Q: The target is Pyrococcus abyssi QueD, a putative 6-carboxy-5,6,7,8-tetrahydropterin synthase: MKRVVSIKRRIYWTKEFDSSHFLELEYESKCRRLHGHTYRVEVEIEGEPNEHGMIFDFNHLSELIKTLDHKVIVSEKWVRYEEGYVLIEKNDKLLKLPRSEVVVIDKPNVTAEYIAEWISERILENAGENVREIRVRVWEDPRSYAEITLTLKPQGS

The starting antibody Fv is: VH: QVQLVESGGGVVQPGRSLRLSCTASGFTFSSYAMHWVRQAPAKGLEWVATISYDGSNKQYADSVKGRFTFSRDNSQDTLYLQLNSLRPEDTAVYYCAKVRYSGDWYFDYWGQGTMVTVSS VL: AIRMTQSPSSFSASTGDRVTITCRASQGISSYVAWYQQKSGKAPKFLIYAASTLQSGVPSRFSGSGSGTDFTLTINSLQSEDFATYYCQQYYSSPLTFGQGTRVEIT

In silico complex, binder last:
Amino acid sequence: MKRVVSIKRRIYWTKEFDSSHFLELEYESKCRRLHGHTYRVEVEIEGEPNEHGMIFDFNHLSELIKTLDHKVIVSEKWVRYEEGYVLIEKNDKLLKLPRSEVVVIDKPNVTAEYIAEWISERILENAGENVREIRVRVWEDPRSYAEITLTLKPQGS
Amino acid sequence: QVQLVESGGGVVQPGRSLRLSCTASGFTFSSYAMHWVRQAPAKGLEWVATISYDGSNKQYADSVKGRFTFSRDNSQDTLYLQLNSLRPEDTAVYYCAKVRYSGDWYFDYWGQGTMVTVSS
Amino acid sequence: AIRMTQSPSSFSASTGDRVTITCRASQGISSYVAWYQQKSGKAPKFLIYAASTLQSGVPSRFSGSGSGTDFTLTINSLQSEDFATYYCQQYYSSPLTFGQGTRVEIT
Repeated sequence: MKRVVSIKRRIYWTKEFDSSHFLELEYESKCRRLHGHTYRVEVEIEGEPNEHGMIFDFNHLSELIKTLDHKVIVSEKWVRYEEGYVLIEKNDKLLKLPRSEVVVIDKPNVTAEYIAEWISERILENAGENVREIRVRVWEDPRSYAEITLTLKPQGS
Repeated sequence: QVQLVESGGGVVQPGRSLRLSCTASGFTFSSYAMHWVRQAPAKGLEWVATISYDGSNKQYADSVKGRFTFSRDNSQDTLYLQLNSLRPEDTAVYYCAKVRYSGDWYFDYWGQGTMVTVSS
Repeated sequence: AIRMTQSPSSFSASTGDRVTITCRASQGISSYVAWYQQKSGKAPKFLIYAASTLQSGVPSRFSGSGSGTDFTLTINSLQSEDFATYYCQQYYSSPLTFGQGTRVEIT
């Protein structure tokens, strides 16, 4: 490869998932009501191939998003656990749902920004030293997304 | 590399207090619920306490309620467990542990533990 | 609180053996079970969640199964590094509870 100065390698992956949520807001909004979205998540990962020739295994992304699909996503701030159920208390809501139907995230609210951040952190947990950047976009609808980019330090520097 | 390092254990008399610390690195600490789990010498594991990512939601095992206080400082990536009114049955190695996902309380990373001995 | 009862409490085995450890919950807990390995003087090491899903990096000789009340950890072809104590843990309900442990010893 004459004239090549450097090689940059990036993978792209996308999937939709259906979830319900509500927002904690200090002002009146329809978003305070329990409602659903068909989310689309886009993942880009930059790095070098590992010993198996992959930057990141797409199966791990698929399994991660599967944990969100057909679930109610709530903040850990709003929940208590009672024998196989999650009790969700916030605003004027009291919901009791089977544990298997709820995803509890360690974020102050359940905005597209925080869903994207939560996903990026789960991806980072499974990223090897060969990964340099993780980018996650979460679309709430066809017109809008939130994006999180994690830029990683090289190991041993 | 996720790392959890406990400290603050020691030998104390019954009725005394200790403060345990756990420092975290290699992950976004403020994004995870954290737990303490203890193990008495030559015994099994016993869950002690949980704290939500921001410290606002805490739960304790019945054996320690009213005596132990769990807190976190997300600016220092540090957990604290205040052990008051210690009893001989509190003698154990104390581990801090990280959950993998909120709401699913199983622990993908553990510290190496700090030993607390309560004896006269 | 949900009791988790492991059996056996200990046994001896040789390298290459197939090892089976059972864990029984005092009530139905669906598949909300995790398994841990602990070597003497060390912290527990996470192996399995959701009764049967291996954590990344866990050797494929480990497997888990079960739902409801009865759960099994299996080690196909035991290796020298697998001599340890194994714990099941339920995360169906608070308080979280562990089995009393199963010690796998070298013959």

Which site is involved?

A: A target surface including helical Glu76, Arg99, Trp118 and Glu125, strand residues Tyr81 and Val104, and loop residues Asp106 and Lys107. All structures and binding outcomes here are computed, not measured. Antibody residues are marked HC (heavy chain) or LC (light chain) and numbered sequentially along each.

Q: Does HC Ser31→Arg/Thr50→Arg/Arg100→Tyr with LC Ser94→Tyr gain or lose affinity?

A: Neither, by prediction. Like the start, it finds no reliable placement, so there are no contacts to interpret. It nevertheless becomes the baseline for further substitutions.

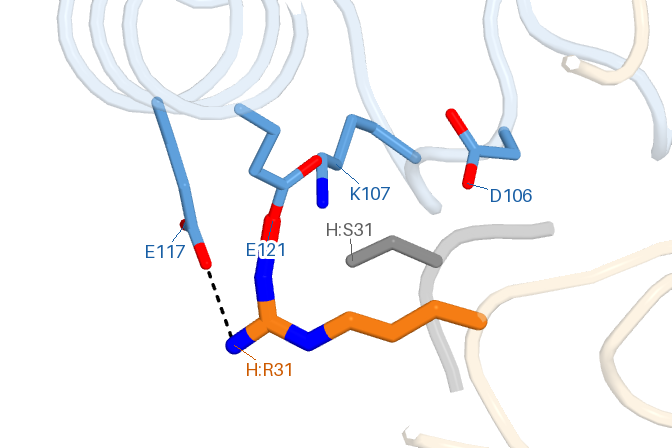
HC Ser31→Arg, old side chain gray and new orange, with target Lys107 and Glu121 in blue. Only one of the repeated predictions is pictured each time, with dashes for its possible hydrogen bonds; the text counts only contacts that most of the models share.

Q: How would you classify the effect of HC Tyr53→His/Asn57→Trp/Ser102→Met?

A: Predicted binding is unchanged and still poor. The placement remains uncertain, and the baseline stays.

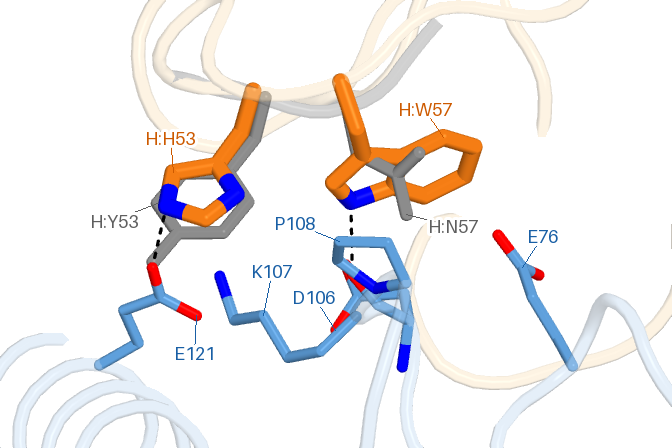
HC Tyr53→His/Asn57→Trp with target Glu76 and Asp106, the old binder overlaid on the new pose.

Q: Does HC Arg31→Asn/Ala33→Arg/Arg50→Thr/Asp104→Glu with LC Ala50→Lys reduce the hold?

A: No, the predicted hold becomes far firmer, making this the baseline. A defined pose appears: HC Arg33 forms a salt bridge with target Glu76, and HC Asn31 hydrogen-bonds to target Lys107 and Glu121. HC Glu104 only grazes target Arg99, while HC Thr50 and LC Lys50 make no lasting contact. The polar pairings plausibly help, but no substitution can be credited alone.

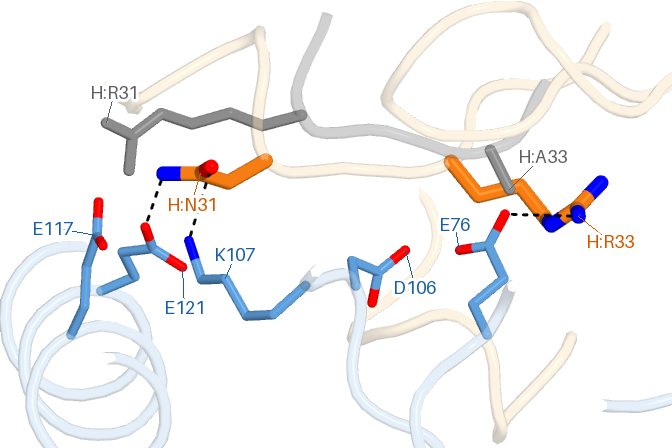
HC Arg31→Asn/Ala33→Arg with target Glu76, Lys107 and Glu121.

Q: Is HC Ser30→Asp/Asn31→Ser likely to make the binder stickier?

A: Yes, it is predicted to be stickier, and both carry forward. The smaller HC Ser31 keeps the hydrogen bonds to target Lys107 and Glu121 but stops packing against the latter. HC position 30 makes no steady contact either way, and HC Tyr101 leaves target Val104. These contacts do not explain the gain.

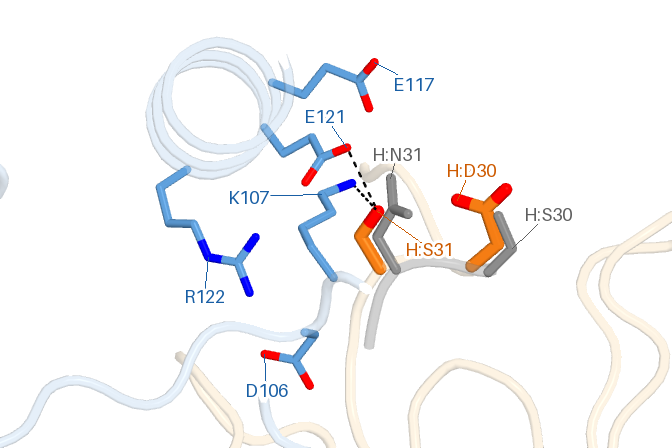
HC Ser30→Asp/Asn31→Ser with target Lys107 and Glu121.

Q: After HC Asp30→Ser/Tyr53→Ser, does binding go down?

A: Yes, predicted binding probably goes down, so the baseline stands. HC Tyr53 lies against target Glu76, Asp106 and Lys107; serine instead hydrogen-bonds to Glu76, which may not compensate for the ring's broad surface. HC Tyr32 also loses its hydrogen bond to target Glu125.

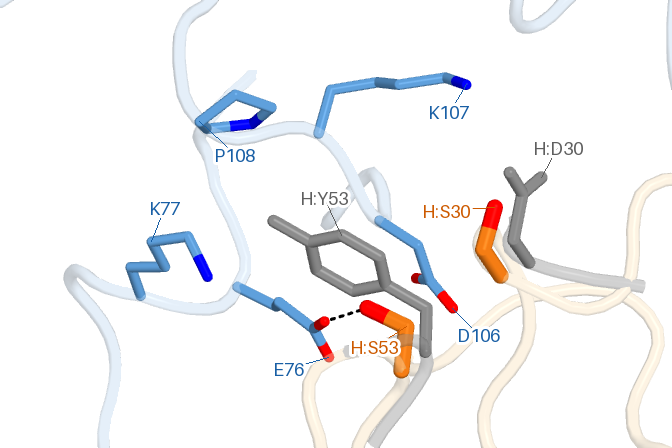
HC Asp30→Ser/Tyr53→Ser with target Glu76, Asp106 and Lys107.

Q: Does HC Asp30→Ser/Ser102→Gly gain or lose affinity?

A: It gains slightly in predicted affinity and becomes the baseline. HC Gly102 keeps the backbone hydrogen bond to target Asp106, giving up serine's side-chain bond there and its packing against target Glu76. HC position 30 stays disengaged, so the contacts offer no clear reason.

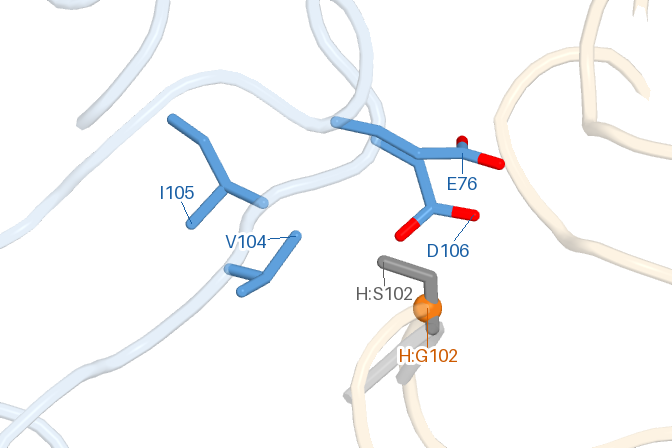
HC Ser102→Gly with target Glu76 and Asp106.

Q: Is binding increased, decreased or unchanged by HC Gly102→Ser/Trp105→Ser?

A: Greatly decreased in the prediction, so neither is kept. HC Trp105 rests against target Tyr81 and Arg99 in the baseline, whereas the variant has no dependable pose. Earlier well-placed designs contain HC Ser102, making loss of the large aromatic ring the likelier cause.

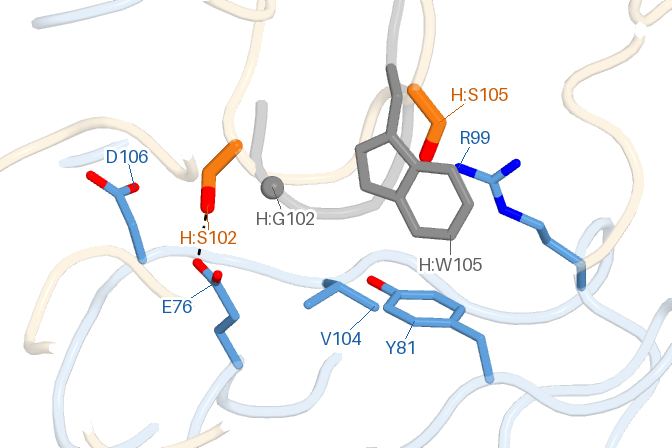
HC Gly102→Ser/Trp105→Ser with target Tyr81, Arg99 and Asp106.

Q: Does HC Gly102→Ser with LC Ser93→Lys loosen the hold?

A: No, the modelled hold is about the same, and the baseline remains. HC Ser102 preserves the backbone bond to target Asp106. LC Lys93 adds a salt bridge to target Glu83 without evident benefit.

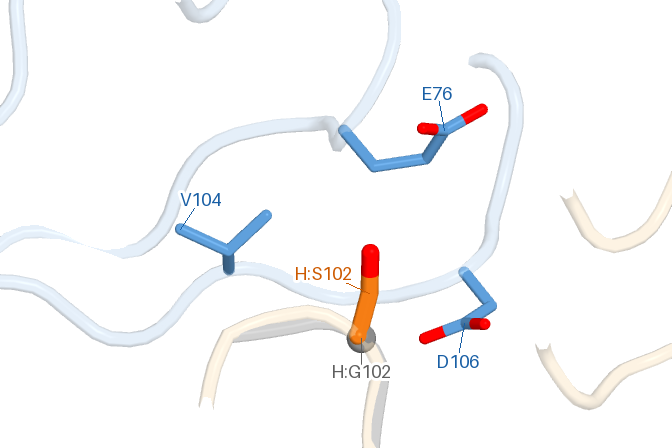
HC Gly102→Ser with target Glu76, Val104 and Asp106.

Q: Is the binder stickier with HC Asn57→Lys/Tyr100→Trp?

A: Yes, slightly stickier by prediction, and this becomes the baseline. Where asparagine has no steady partner, HC Lys57 forms a salt bridge with target Glu76 and hydrogen-bonds to the target backbone at Glu76 and Val79. HC Trp100 keeps tyrosine's contacts with target Arg122, reaches target Leu64, Thr67 and Trp118, and hydrogen-bonds to target Glu125. Charge pairing, the larger ring or both could contribute.

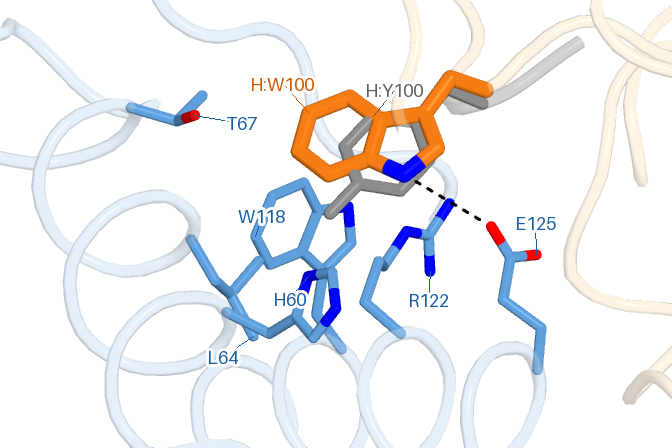
HC Tyr100→Trp with target Leu64, Thr67, Trp118, Arg122 and Glu125.

Q: Does binding drop after HC Gly102→Ser/Gly103→Asn with LC Ser31→Asp?

A: No, predicted binding stays roughly level, and none is kept. HC Ser102 bonds to target Tyr81 and Asp106, and HC Asn103 packs against target Tyr81 and Val104, which glycine only brushes. LC Asp31 finds no partner. Lost contacts, HC Trp100 with target Glu125 and HC Tyr101 with target Val104, may offset the additions.

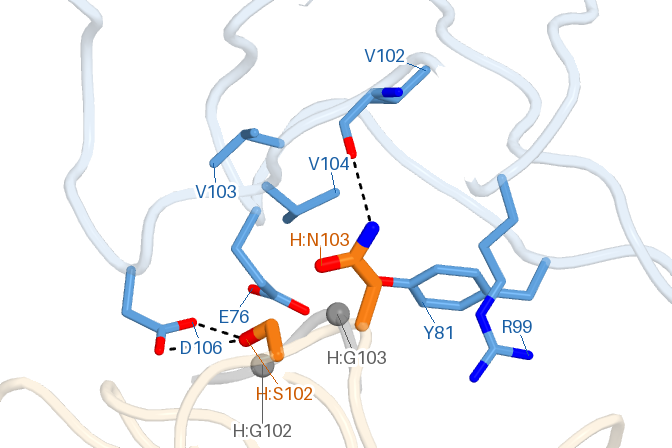
HC Gly102→Ser/Gly103→Asn with target Tyr81, Val104 and Asp106.

Q: Is HC Lys57→Asn/Trp100→Tyr/Gly102→Thr likely to gain or lose affinity?

A: It is predicted to lose affinity and is set aside. The HC Lys57 salt bridge disappears, and HC Tyr100 touches only target Glu125. HC Thr102 adds packing along target Val104 to Asp106, apparently without making up the difference, though its own effect is not isolated.

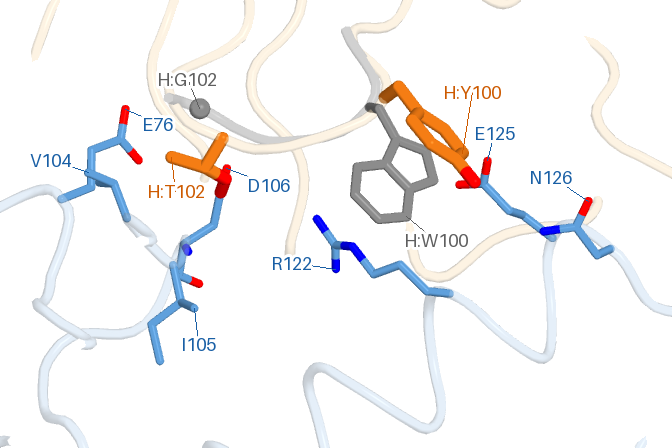
HC Trp100→Tyr/Gly102→Thr with target Val104, Asp106 and Glu125.

Q: How would you classify HC Gly55→Ala/Gly102→Ser/Gly103→Asn?

A: Computed binding is essentially unchanged, so the baseline stays. HC Ala55 makes no stable contact. HC Ser102 and Asn103 add hydrogen bonds along the target strand, but HC Trp100 and Tyr101 again shed contacts, suggesting an even trade.

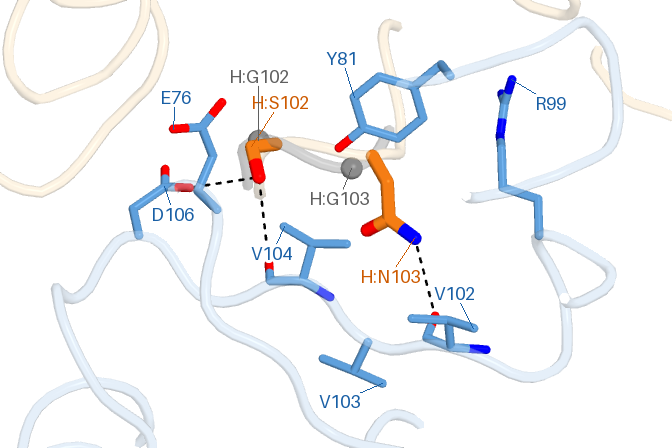
HC Gly102→Ser/Gly103→Asn with target Arg99, Val102 and Val104.

Q: Does HC Gly102→Ser alone reduce the hold?

A: No, the predicted hold is about the same, and glycine stays. Serine adds a side-chain hydrogen bond to target Asp106 beside the backbone one, perhaps merely replacing a bond to water.

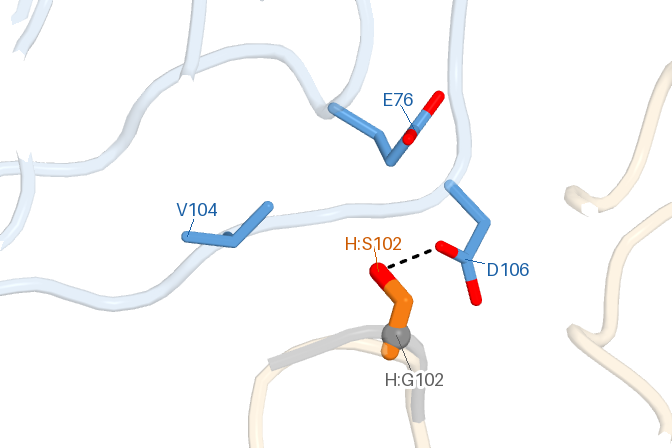
HC Gly102→Ser with target Glu76, Val104 and Asp106.

Q: Does HC Val99→Ile with LC Gln27→Lys make the binder stickier?

A: No, expected binding barely moves, and neither is kept. HC position 99 remains out of steady contact. LC Lys27 turns a glancing touch on target Glu83 into a salt bridge, while HC Tyr53 and Trp100 lose some packing.

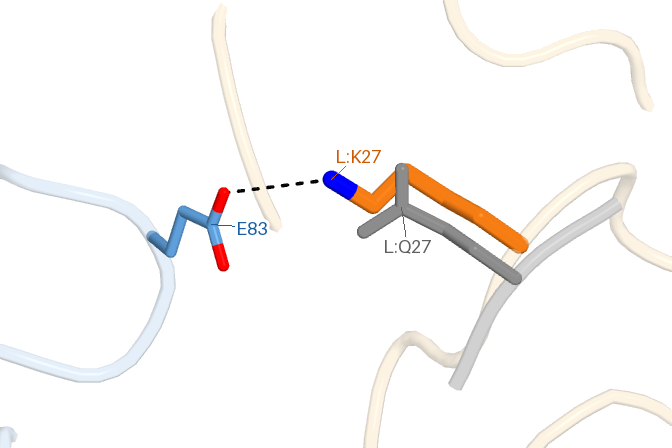
LC Gln27→Lys with target Glu83.

Q: Which design is best overall?

A: The one from the trial introducing HC Lys57 and Trp100, with a confident interface and far better predicted binding than the start: VH: QVQLVESGGGVVQPGRSLRLSCTASGFTFSSYRMHWVRQAPAKGLEWVATISYDGSKKQYADSVKGRFTFSRDNSQDTLYLQLNSLRPEDTAVYYCAKVWYGGEWYFDYWGQGTMVTVSS VL: AIRMTQSPSSFSASTGDRVTITCRASQGISSYVAWYQQKSGKAPKFLIYKASTLQSGVPSRFSGSGSGTDFTLTINSLQSEDFATYYCQQYYSYPLTFGQGTRVEIT

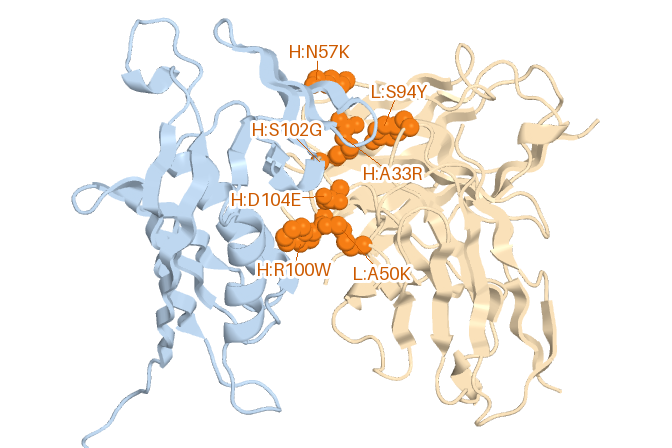
The final complex, target pale blue and binder pale orange, with side chains differing from the start as orange spheres.

Q: What does this target want from a binder?

A: The predictions favor large aromatics: HC Trp105 against target Tyr81 and Arg99, HC Trp100 and Tyr101 around target Trp118, and probably HC Tyr53 by target Asp106. They also favor positive side chains at HC 33 and 57 facing target Glu76, and a small polar residue at HC 31 for target Lys107 and Glu121. Most of this is inferred from grouped substitutions. At HC 102, glycine and serine serve about equally.

The predictions argue against shrinking the aromatics, particularly HC Trp105, and show no clear reward for salt bridges to target Glu83 or asparagine at HC 103.